Researcher: The target is a bacterial TRASH domain-containing protein.

Target sequence: MITDPVCGKRINRGKAHAVVEHEGVAYSLCCPLCQAEFERNPRTYAKPALGEKARKKPDRHPYRGQ

Starting antibody Fv: VH: QVQLVQSGAEVKKPGASVKVSCKASGYTFLGSTIHWVRQAPGQGLEWMGEIIVIFGLPNYNEKFKSRVTMTRDTSTSTVYMELSSLRSEDTAVYYCARTTAESPDVLWGQGTTVTVSS VL: DIQMTQSPSSLSASVGDRVTITCRASQGIEDDLAWYQQKPGKAPKLLIYSASSLITGVPSRFSGSGSGTDFTFTISSLQPEDIATYYCQQEYDDPLTFGQGTKLEIK

Modelled complex:
């Protein structure tokens, strides 16, 4: 269970609409509106305690485009 | 002190509507999701839906979708739940509850008793 | 909809007893489970989120465990102030659903 940094909704990370990386941390967004709001002003919402370490291994696309 | 304060008790006749308010105090109103949960006398808890406050975007439990409307007023930090076409089985305490990104805790309003007399 | 079934529906225990309440989901919900305490005339109070994580300020005698479909809530040493009805709630999928509740009384 993880929290959408924009709206405070509790979401299952496998059911997030999108995962957005900011400064090495991955944030889960529940809907397209929350994704757009986060991307427009990430400093307002990006609190590392809300996300997960986004350090990648060589891999395909993250959750989008699969 | 962060609180959710709900409107007072209501007595309604079958077929009427009720609109319950939930006023938030504190900075996180726009960064919150407000849920509505009801509890009939002697019964368990039933989730009615939620509203993403920043967008005024509701998500309803299908059971109530045809009769419930959730809205917000950002100027007063207040959300509303309106339930129409009331029946006696809608007699319950109606709670608002808030989730935010700032805490894993859930803040609950004090509840609003709605009595539908047949 | 995901049904949440609690056992038992009610129980009586003595102060100092270990109390266990179970909650079963009708499908897998990972660890997306919360436990609430509700005292008469009061709003529910969240005790445990994500199956096993205590909310700040909740006494350490409360604990939760489980994942998937089977979950357990435990009070290690029952206190008089723990008289309440306890609910599990899944947060895995909409609509969010609660168990029917477990009424806990002191003998």
């Amino acid at each position: 269970m993880i929290t959408d940094p924009v709206c405070g909704k509790r979401i299952n990370r496998g059911k997030a609409h999108a995962v957005v990386e900011h400064e090495g941390v991955a944030y889960s967004l529940c809907c397209p509106l929350c994704q757009a709001e986060f991307e427009r002003n990430p400093r307002t919402y990006a609190k590392p305690a809300l996300g997960e370490k986004a350090r990648k291994k060589p891999d395909r696309h993250p959750y989008r485009g699969q | 002190q962060v609180q959710l304060v709900q409107s007072g008790a209501e007595v309604k006749k079958p077929g009427a509507s009720v609109k319950v308010s939930c006023k938030a105090s504190g900075y996180t109103f726009l960064g919150s999701t407000i849920h509505w949960v009801r509890q009939a006398p002697g019964q368990g808890l039933e989730w009615m839906g939620e509203i993403i406050v920043i967008f005024g975007l509701p998500n309803y439990n299908e059971k109530f979708k045809s009769r419930v409307t959730m809205t917000r007023d950002t100027s007063t930090s207040t959300v509303y739940m309106e339930l129409s076409s009331l029946r006696s089985e809608d007699t319950a305490v109606y709670y608002c509850a808030r989730t935010t990104a700032e805490s894993p805790d859930v803040l609950w309003g004090q509840g609003t008793t709605v009595t539908v007399s047949s | 909809d995901i049904q949440m079934t609690q056992s038992p529906s009610s129980l009586s225990a003595s102060v100092g007893d270990r109390v266990t309440i179970t909650c079963r989901a009708s499908q897998g919900i990972e660890d997306d489970l919360a436990w609430y305490q509700q005292k008469p005339g009061k709003a529910p109070k969240l005790l445990i989120y994500s199956a096993s994580s205590l909310i700040t300020g909740v006494p350490s005698r409360f604990s939760g465990s489980g994942s998937g479909t089977d979950f357990t809530f435990t009070i290690s040493s029952l206190q008089p102030e723990d008289i309440a009805t306890y609910y599990c709630q899944q947060e895995y999928d909409d609509p969010l659903t609660f168990g029917q509740g477990t009424k806990l009384e002191i003998k």

Modeller: Every structure and binding effect here is a computed prediction, presumably a reasonable guess, but not a measurement.

Researcher: Numbering sequentially along the heavy chain (HC) and light chain (LC), would HC L30I, F55M and S103R be a gain or a loss for binding?

Modeller: A large predicted loss. Originally, HC Phe55 rests against target Leu33 and Cys34, HC Leu30 grazes target Val6, and the HC Ser103 backbone hydrogen-bonds to target Arg10. The variant has no reliable placement, so its contacts are unknown. The starting design remains the incumbent.

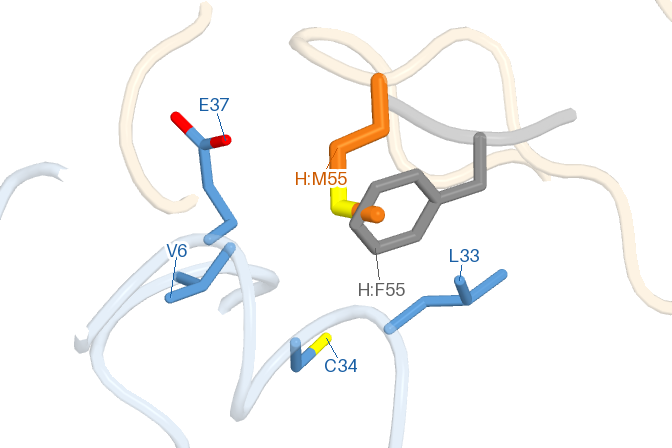
HC F55M beside target Val6, Leu33, Cys34 and Glu37, with the old side chain gray, the new one orange and target residues blue. Here and below, any dashes link polar atoms that lie close in one sampled model; the description keeps to bonds found in a majority of the models.

Researcher: How would HC S103D and P104A with LC E30L change the interaction?

Modeller: It is predicted to weaken sharply. Both HC positions keep their backbone hydrogen bonds to target Arg10, but neighboring HC Asp105 loses its own. LC Leu30, being nonpolar, cannot replace the glutamate's hydrogen bond to target Asn12. Either loss could contribute.

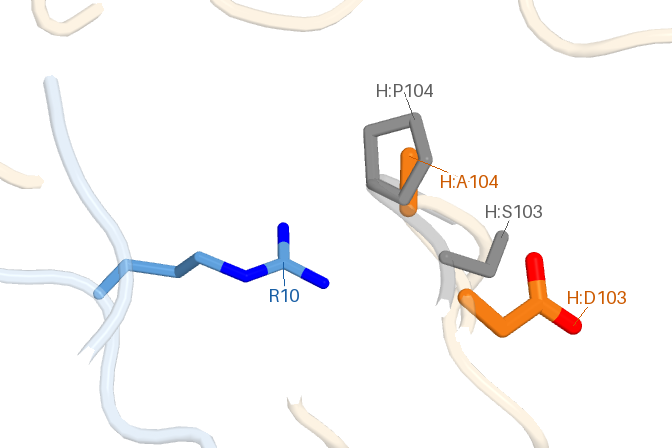
HC P104A and S103D with target Arg10.

Researcher: Is the binder improved by HC E50Q, I54N and S103F?

Modeller: It appears not; modelled binding is far worse, with no dependable pose. Glutamine removes the charge behind HC Glu50's salt bridge to target Lys9. Asparagine puts a polar group where HC Ile54 meets target Val6 and Glu37, and phenylalanine adds bulk where HC Ser103 bonds to target Arg10. Their effects cannot be separated.

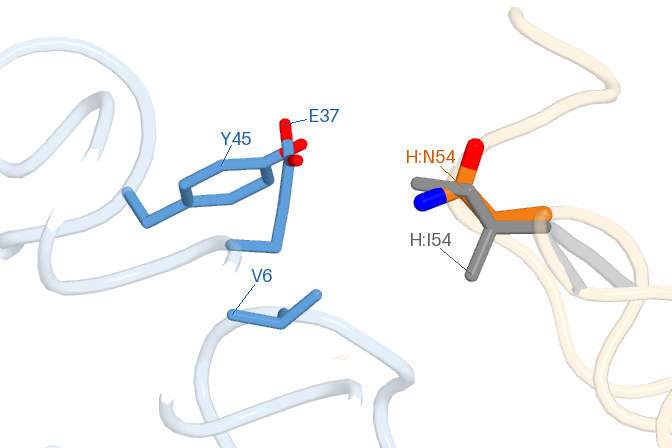
HC I54N with target Val6, Glu37 and Tyr45.

Researcher: What happens to binding with HC I54V and LC D93N?

Modeller: It gets much weaker in the prediction. The shorter HC Val54 loses hold of target Val6 and Glu37, while LC Asn93 trades a salt bridge with target Lys15 for a hydrogen bond. A new salt bridge from LC Glu91 to target Arg10 apparently cannot compensate.

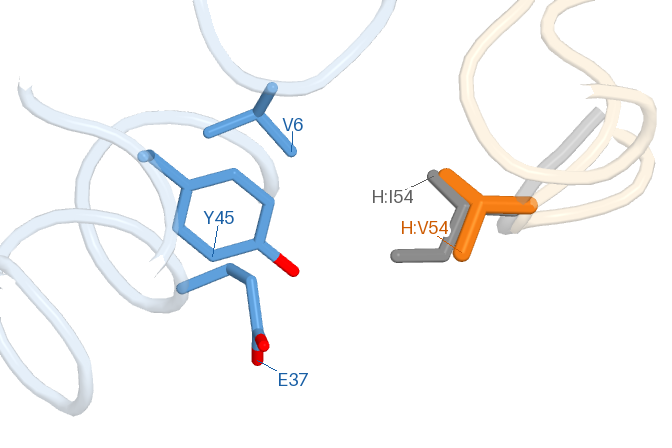
HC I54V with target Val6, Glu37 and Tyr45.

Researcher: Would HC S32E, E50A and L57N be a gain or a loss?

Modeller: A heavy computed loss, leaving no trustworthy complex. In the incumbent, HC Ser32 and Leu57 only brush target Cys7 and Leu33, respectively, whereas HC Glu50 pairs with target Lys9. Removing that acid is again a plausible cause, though neither step isolates it.

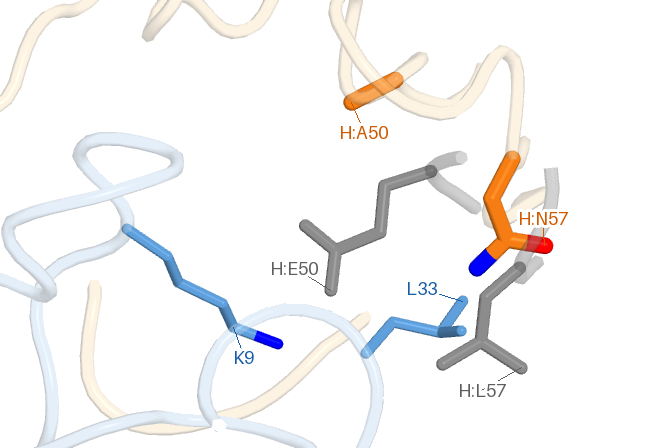
HC E50A and L57N with target Lys9 and Leu33.

Researcher: How would HC G31V and T100L with LC E30D change the interaction?

Modeller: They are expected to weaken it. The larger HC side chains still make only glancing contact, although HC Val31 now reaches target Tyr45. LC Asp30 keeps the hydrogen bond to target Asn12. Elsewhere, HC Glu102 gains packing against target Lys47, but hydrogen bonds disappear from HC Asp105 to target Arg10 and from LC Asp32 to target Met1, so the cost may be indirect.

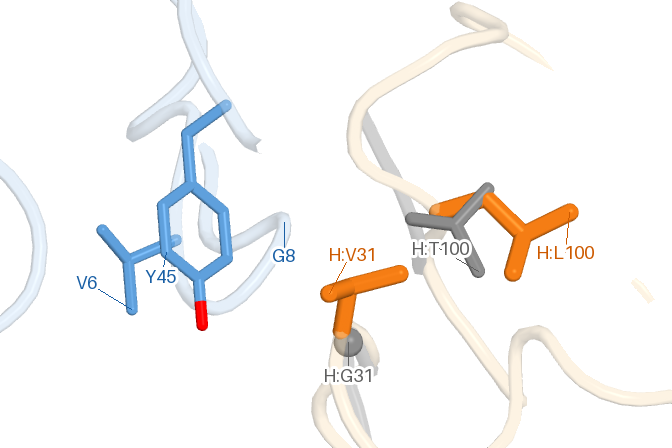
HC G31V and T100L with target Val6, Gly8 and Tyr45.

Researcher: Is the binder improved by HC D105Q with LC S50T and Y92D?

Modeller: It appears not; predicted binding worsens greatly. HC Gln105 loses the backbone hydrogen bond to target Arg10, and LC Asp92 gives up the tyrosine's packing against target Lys15. Yet that aspartate gains a salt bridge to the same lysine and a hydrogen bond to target Asn12. LC Thr50 also settles against target Met1, while LC Glu91 and Asp94 form salt bridges with target Arg10 and Lys9, respectively. These contacts do not explain so large a decline.

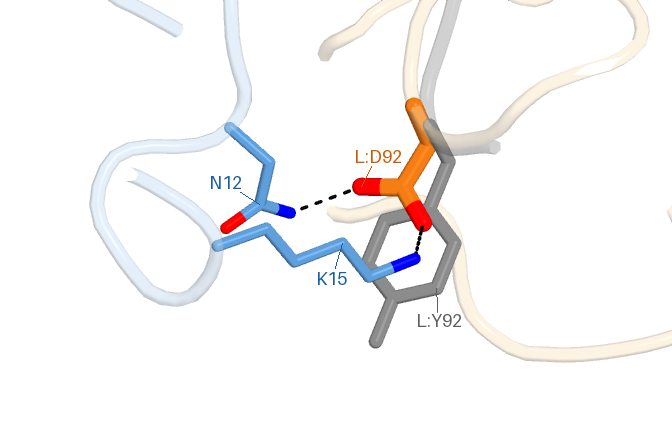
LC Y92D with target Asn12 and Lys15.

Researcher: What happens if we go with HC G31A, I54V and A101S?

Modeller: Modelled binding gets weaker. HC Ala31 skims target Val6 through Gly8 as glycine does, and HC Ser101 stays against target Pro5 and Leu50. The clearest change is at HC Val54, which loses target Glu37 and scarcely reaches target Val6, again suggesting that length matters there.

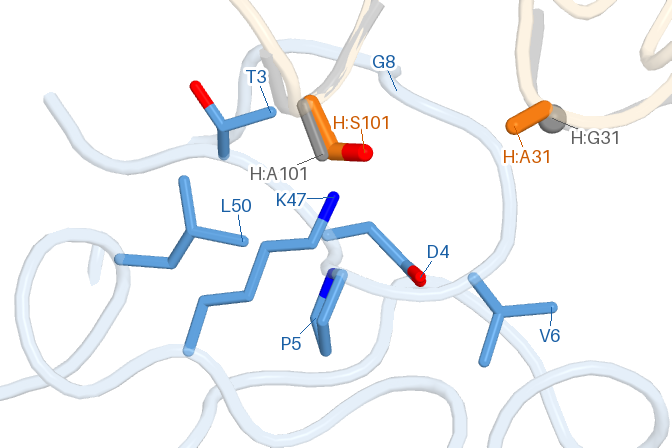
HC A101S and G31A with target Thr3, Asp4, Pro5, Val6, Gly8, Lys47 and Leu50.

Researcher: Would HC A101G with LC E91R and Y92G be a gain or a loss?

Modeller: A large loss in the prediction, and the pose is uncertain. The glycines remove HC Ala101's methyl from target Pro5 and Leu50, and LC Tyr92's ring from target Asn12 and Lys15. LC Glu91 lies against target Met1, and reversing its charge may repel nearby target Arg10.

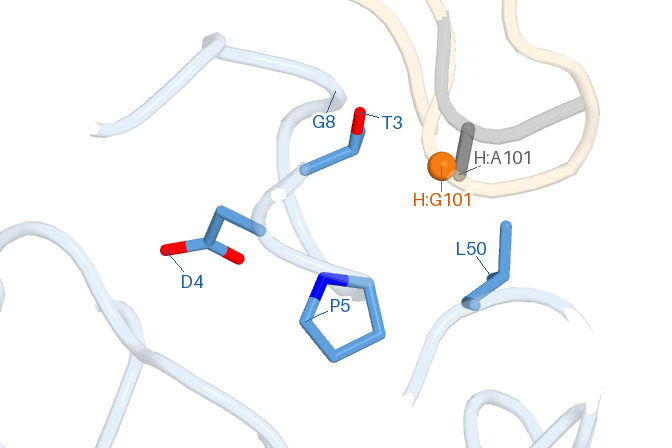
HC A101G with target Thr3, Asp4, Pro5, Gly8 and Leu50.

Researcher: How would HC I52S, T99G and A101V change the interaction?

Modeller: They would weaken it, by this prediction. HC Ser52 loses most of isoleucine's contact with target Cys7. HC Gly99 lacks the threonine side chain that bonds to the target Gly8 backbone and leans on target Arg10. HC Val101 keeps target Leu50 but loses Pro5. Other contacts shift both ways, but stripping useful side chains is a likely cost.

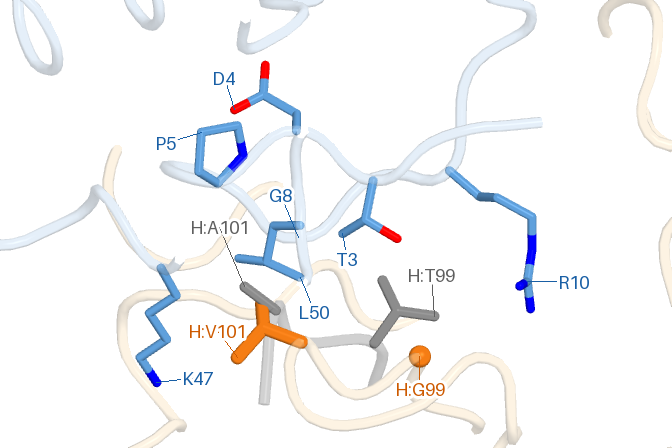
HC A101V and T99G with target Thr3, Asp4, Pro5, Gly8, Arg10, Lys47 and Leu50.

Researcher: Is the binder improved by HC F55M and LC S50D?

Modeller: It appears not; computed binding falls steeply, with no convincing placement. Flexible methionine may cover the helical target residues Leu33 and Cys34 less well than HC Phe55's flat ring. However, LC Asp50 also introduces a charge where serine lightly touches target Met1, so the cause stays open.

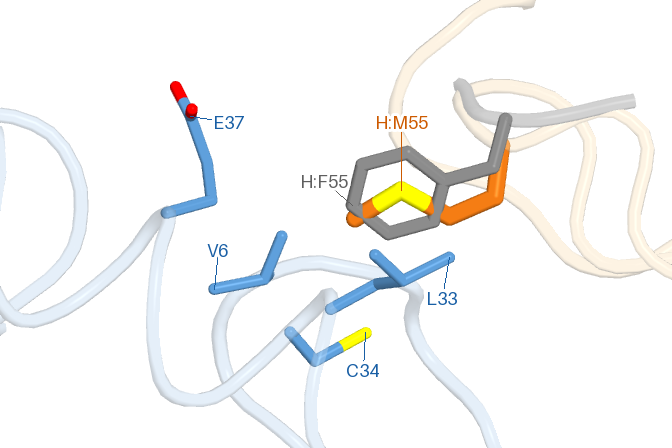
HC F55M with target Val6, Leu33, Cys34 and Glu37.

Researcher: What happens to binding with HC G31R and T100G?

Modeller: It is predicted to improve, and this design becomes the incumbent. Where glycine only skims the target, HC Arg31 hydrogen-bonds to the backbones of target Pro5 and Thr44 and lies against target Tyr45. Its reach and hydrogen-bond donors seem to suit this spot, despite the like charge of target Lys47 nearby. HC Gly100 remains in faint contact with target Thr3 and Gly8, and LC Asp32 loses its hydrogen bond to target Met1. Arginine offers the more visible explanation, but neither substitution is tested alone.

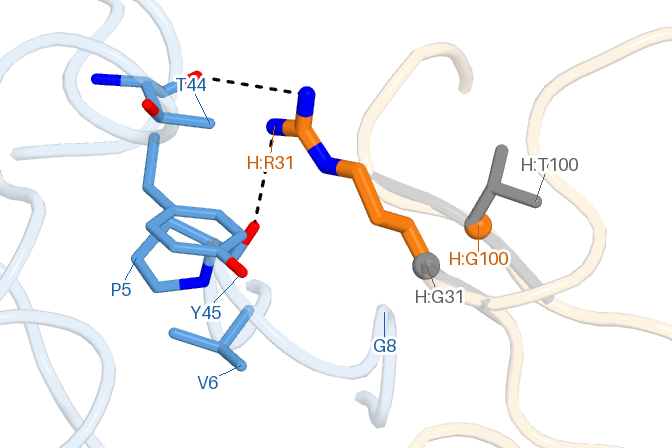
HC G31R and T100G with target Pro5, Val6, Gly8, Thr44 and Tyr45.

Researcher: On that incumbent, would HC L30M, I54M and V106L be a gain or a loss?

Modeller: A predicted gain, so all three carry forward. HC Met54 preserves the packing against target Val6 and Glu37 that valine loses, consistent with a need for nonpolar reach. HC Met30 and Leu106 give up marginal contacts with target Val6 and Arg10, respectively, while framework residue LC Tyr49 now rests against that arginine. The benefit may come partly from this rearrangement.

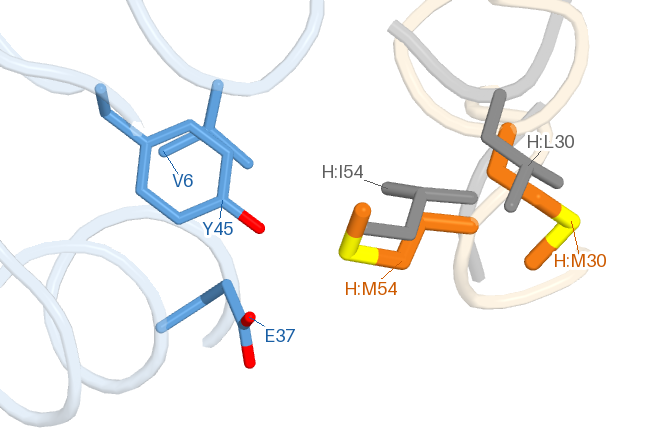
HC I54M and L30M with target Val6, Glu37 and Tyr45.

Researcher: How would HC T33W and LC Y92E change the interaction?

Modeller: They are expected to weaken it severely, and no reliable pose remains. HC Thr33 hydrogen-bonds to the target Cys7 backbone through both its own backbone and its hydroxyl, and sits against target Lys9. Tryptophan probably cannot fit that arrangement. LC Glu92 also removes the ring lying against target Lys15.

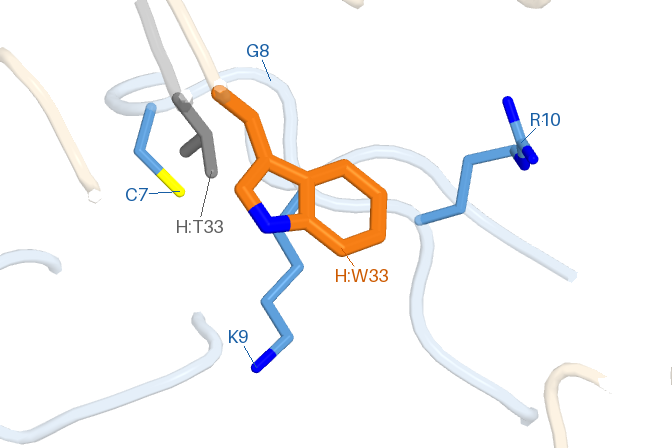
HC T33W with target Cys7, Gly8, Lys9 and Arg10.

Researcher: Is the incumbent improved by HC G100S and LC D93A?

Modeller: It appears not; predicted binding worsens. HC Ser100, like glycine, makes only light contact around target Gly8. LC Ala93 cannot form aspartate's salt bridge with target Lys15, which seems the likelier cost and agrees with the step containing LC D93N.

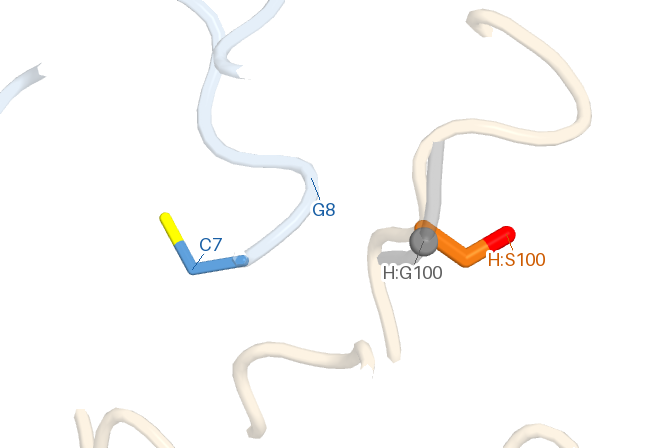
HC G100S with target Cys7 and Gly8.

Researcher: Which design comes out best overall?

Modeller: The incumbent carrying HC L30M, G31R, I54M, T100G and V106L, with LC unchanged. It has a confidently modelled interface and is predicted to bind better than the start.

Final sequence: VH: QVQLVQSGAEVKKPGASVKVSCKASGYTFMRSTIHWVRQAPGQGLEWMGEIIVMFGLPNYNEKFKSRVTMTRDTSTSTVYMELSSLRSEDTAVYYCARTGAESPDLLWGQGTTVTVSS VL: DIQMTQSPSSLSASVGDRVTITCRASQGIEDDLAWYQQKPGKAPKLLIYSASSLITGVPSRFSGSGSGTDFTFTISSLQPEDIATYYCQQEYDDPLTFGQGTKLEIK

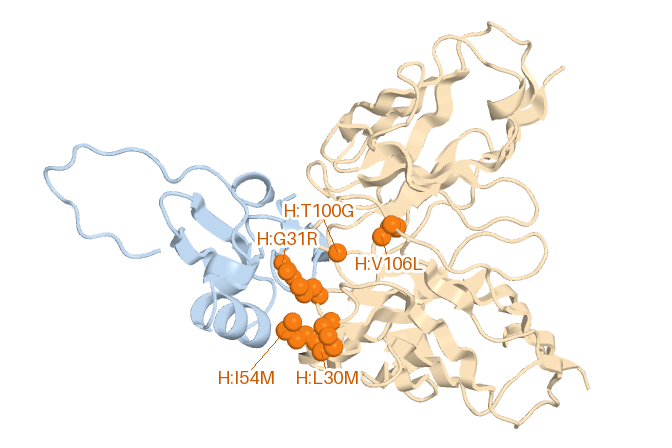
The whole final complex, with the target pale blue, the binder pale orange and side chains that differ from the start as orange spheres.

Researcher: What does this target want from a binder?

Modeller: Every step combines substitutions, so individual preferences are inferences. The predictions favor hydrogen bonds to the target's backbone, from compact HC Thr33 and Thr99 to target Cys7 and Gly8, and from long HC Arg31 to target Thr44. They also favor acids facing the target's basic residues: HC Glu50 at Lys9, LC Glu91 at Arg10 and LC Asp93 at Lys15. LC Glu30 and Asp32 supply polar partners for target Asn12.

For packing, they favor nonpolar HC Ile52 at target Cys7, methionine or isoleucine at HC position 54 for target Val6 and Glu37, and small HC Ala101 at target Pro5. Aromatic rings suit HC position 55, against target Leu33 and Cys34, and LC position 92, against target Lys15.

The predictions argue against neutralizing those acids, shortening the packing side chains, removing the rings or crowding HC position 33. Extra salt bridges alone do not ensure better predicted binding.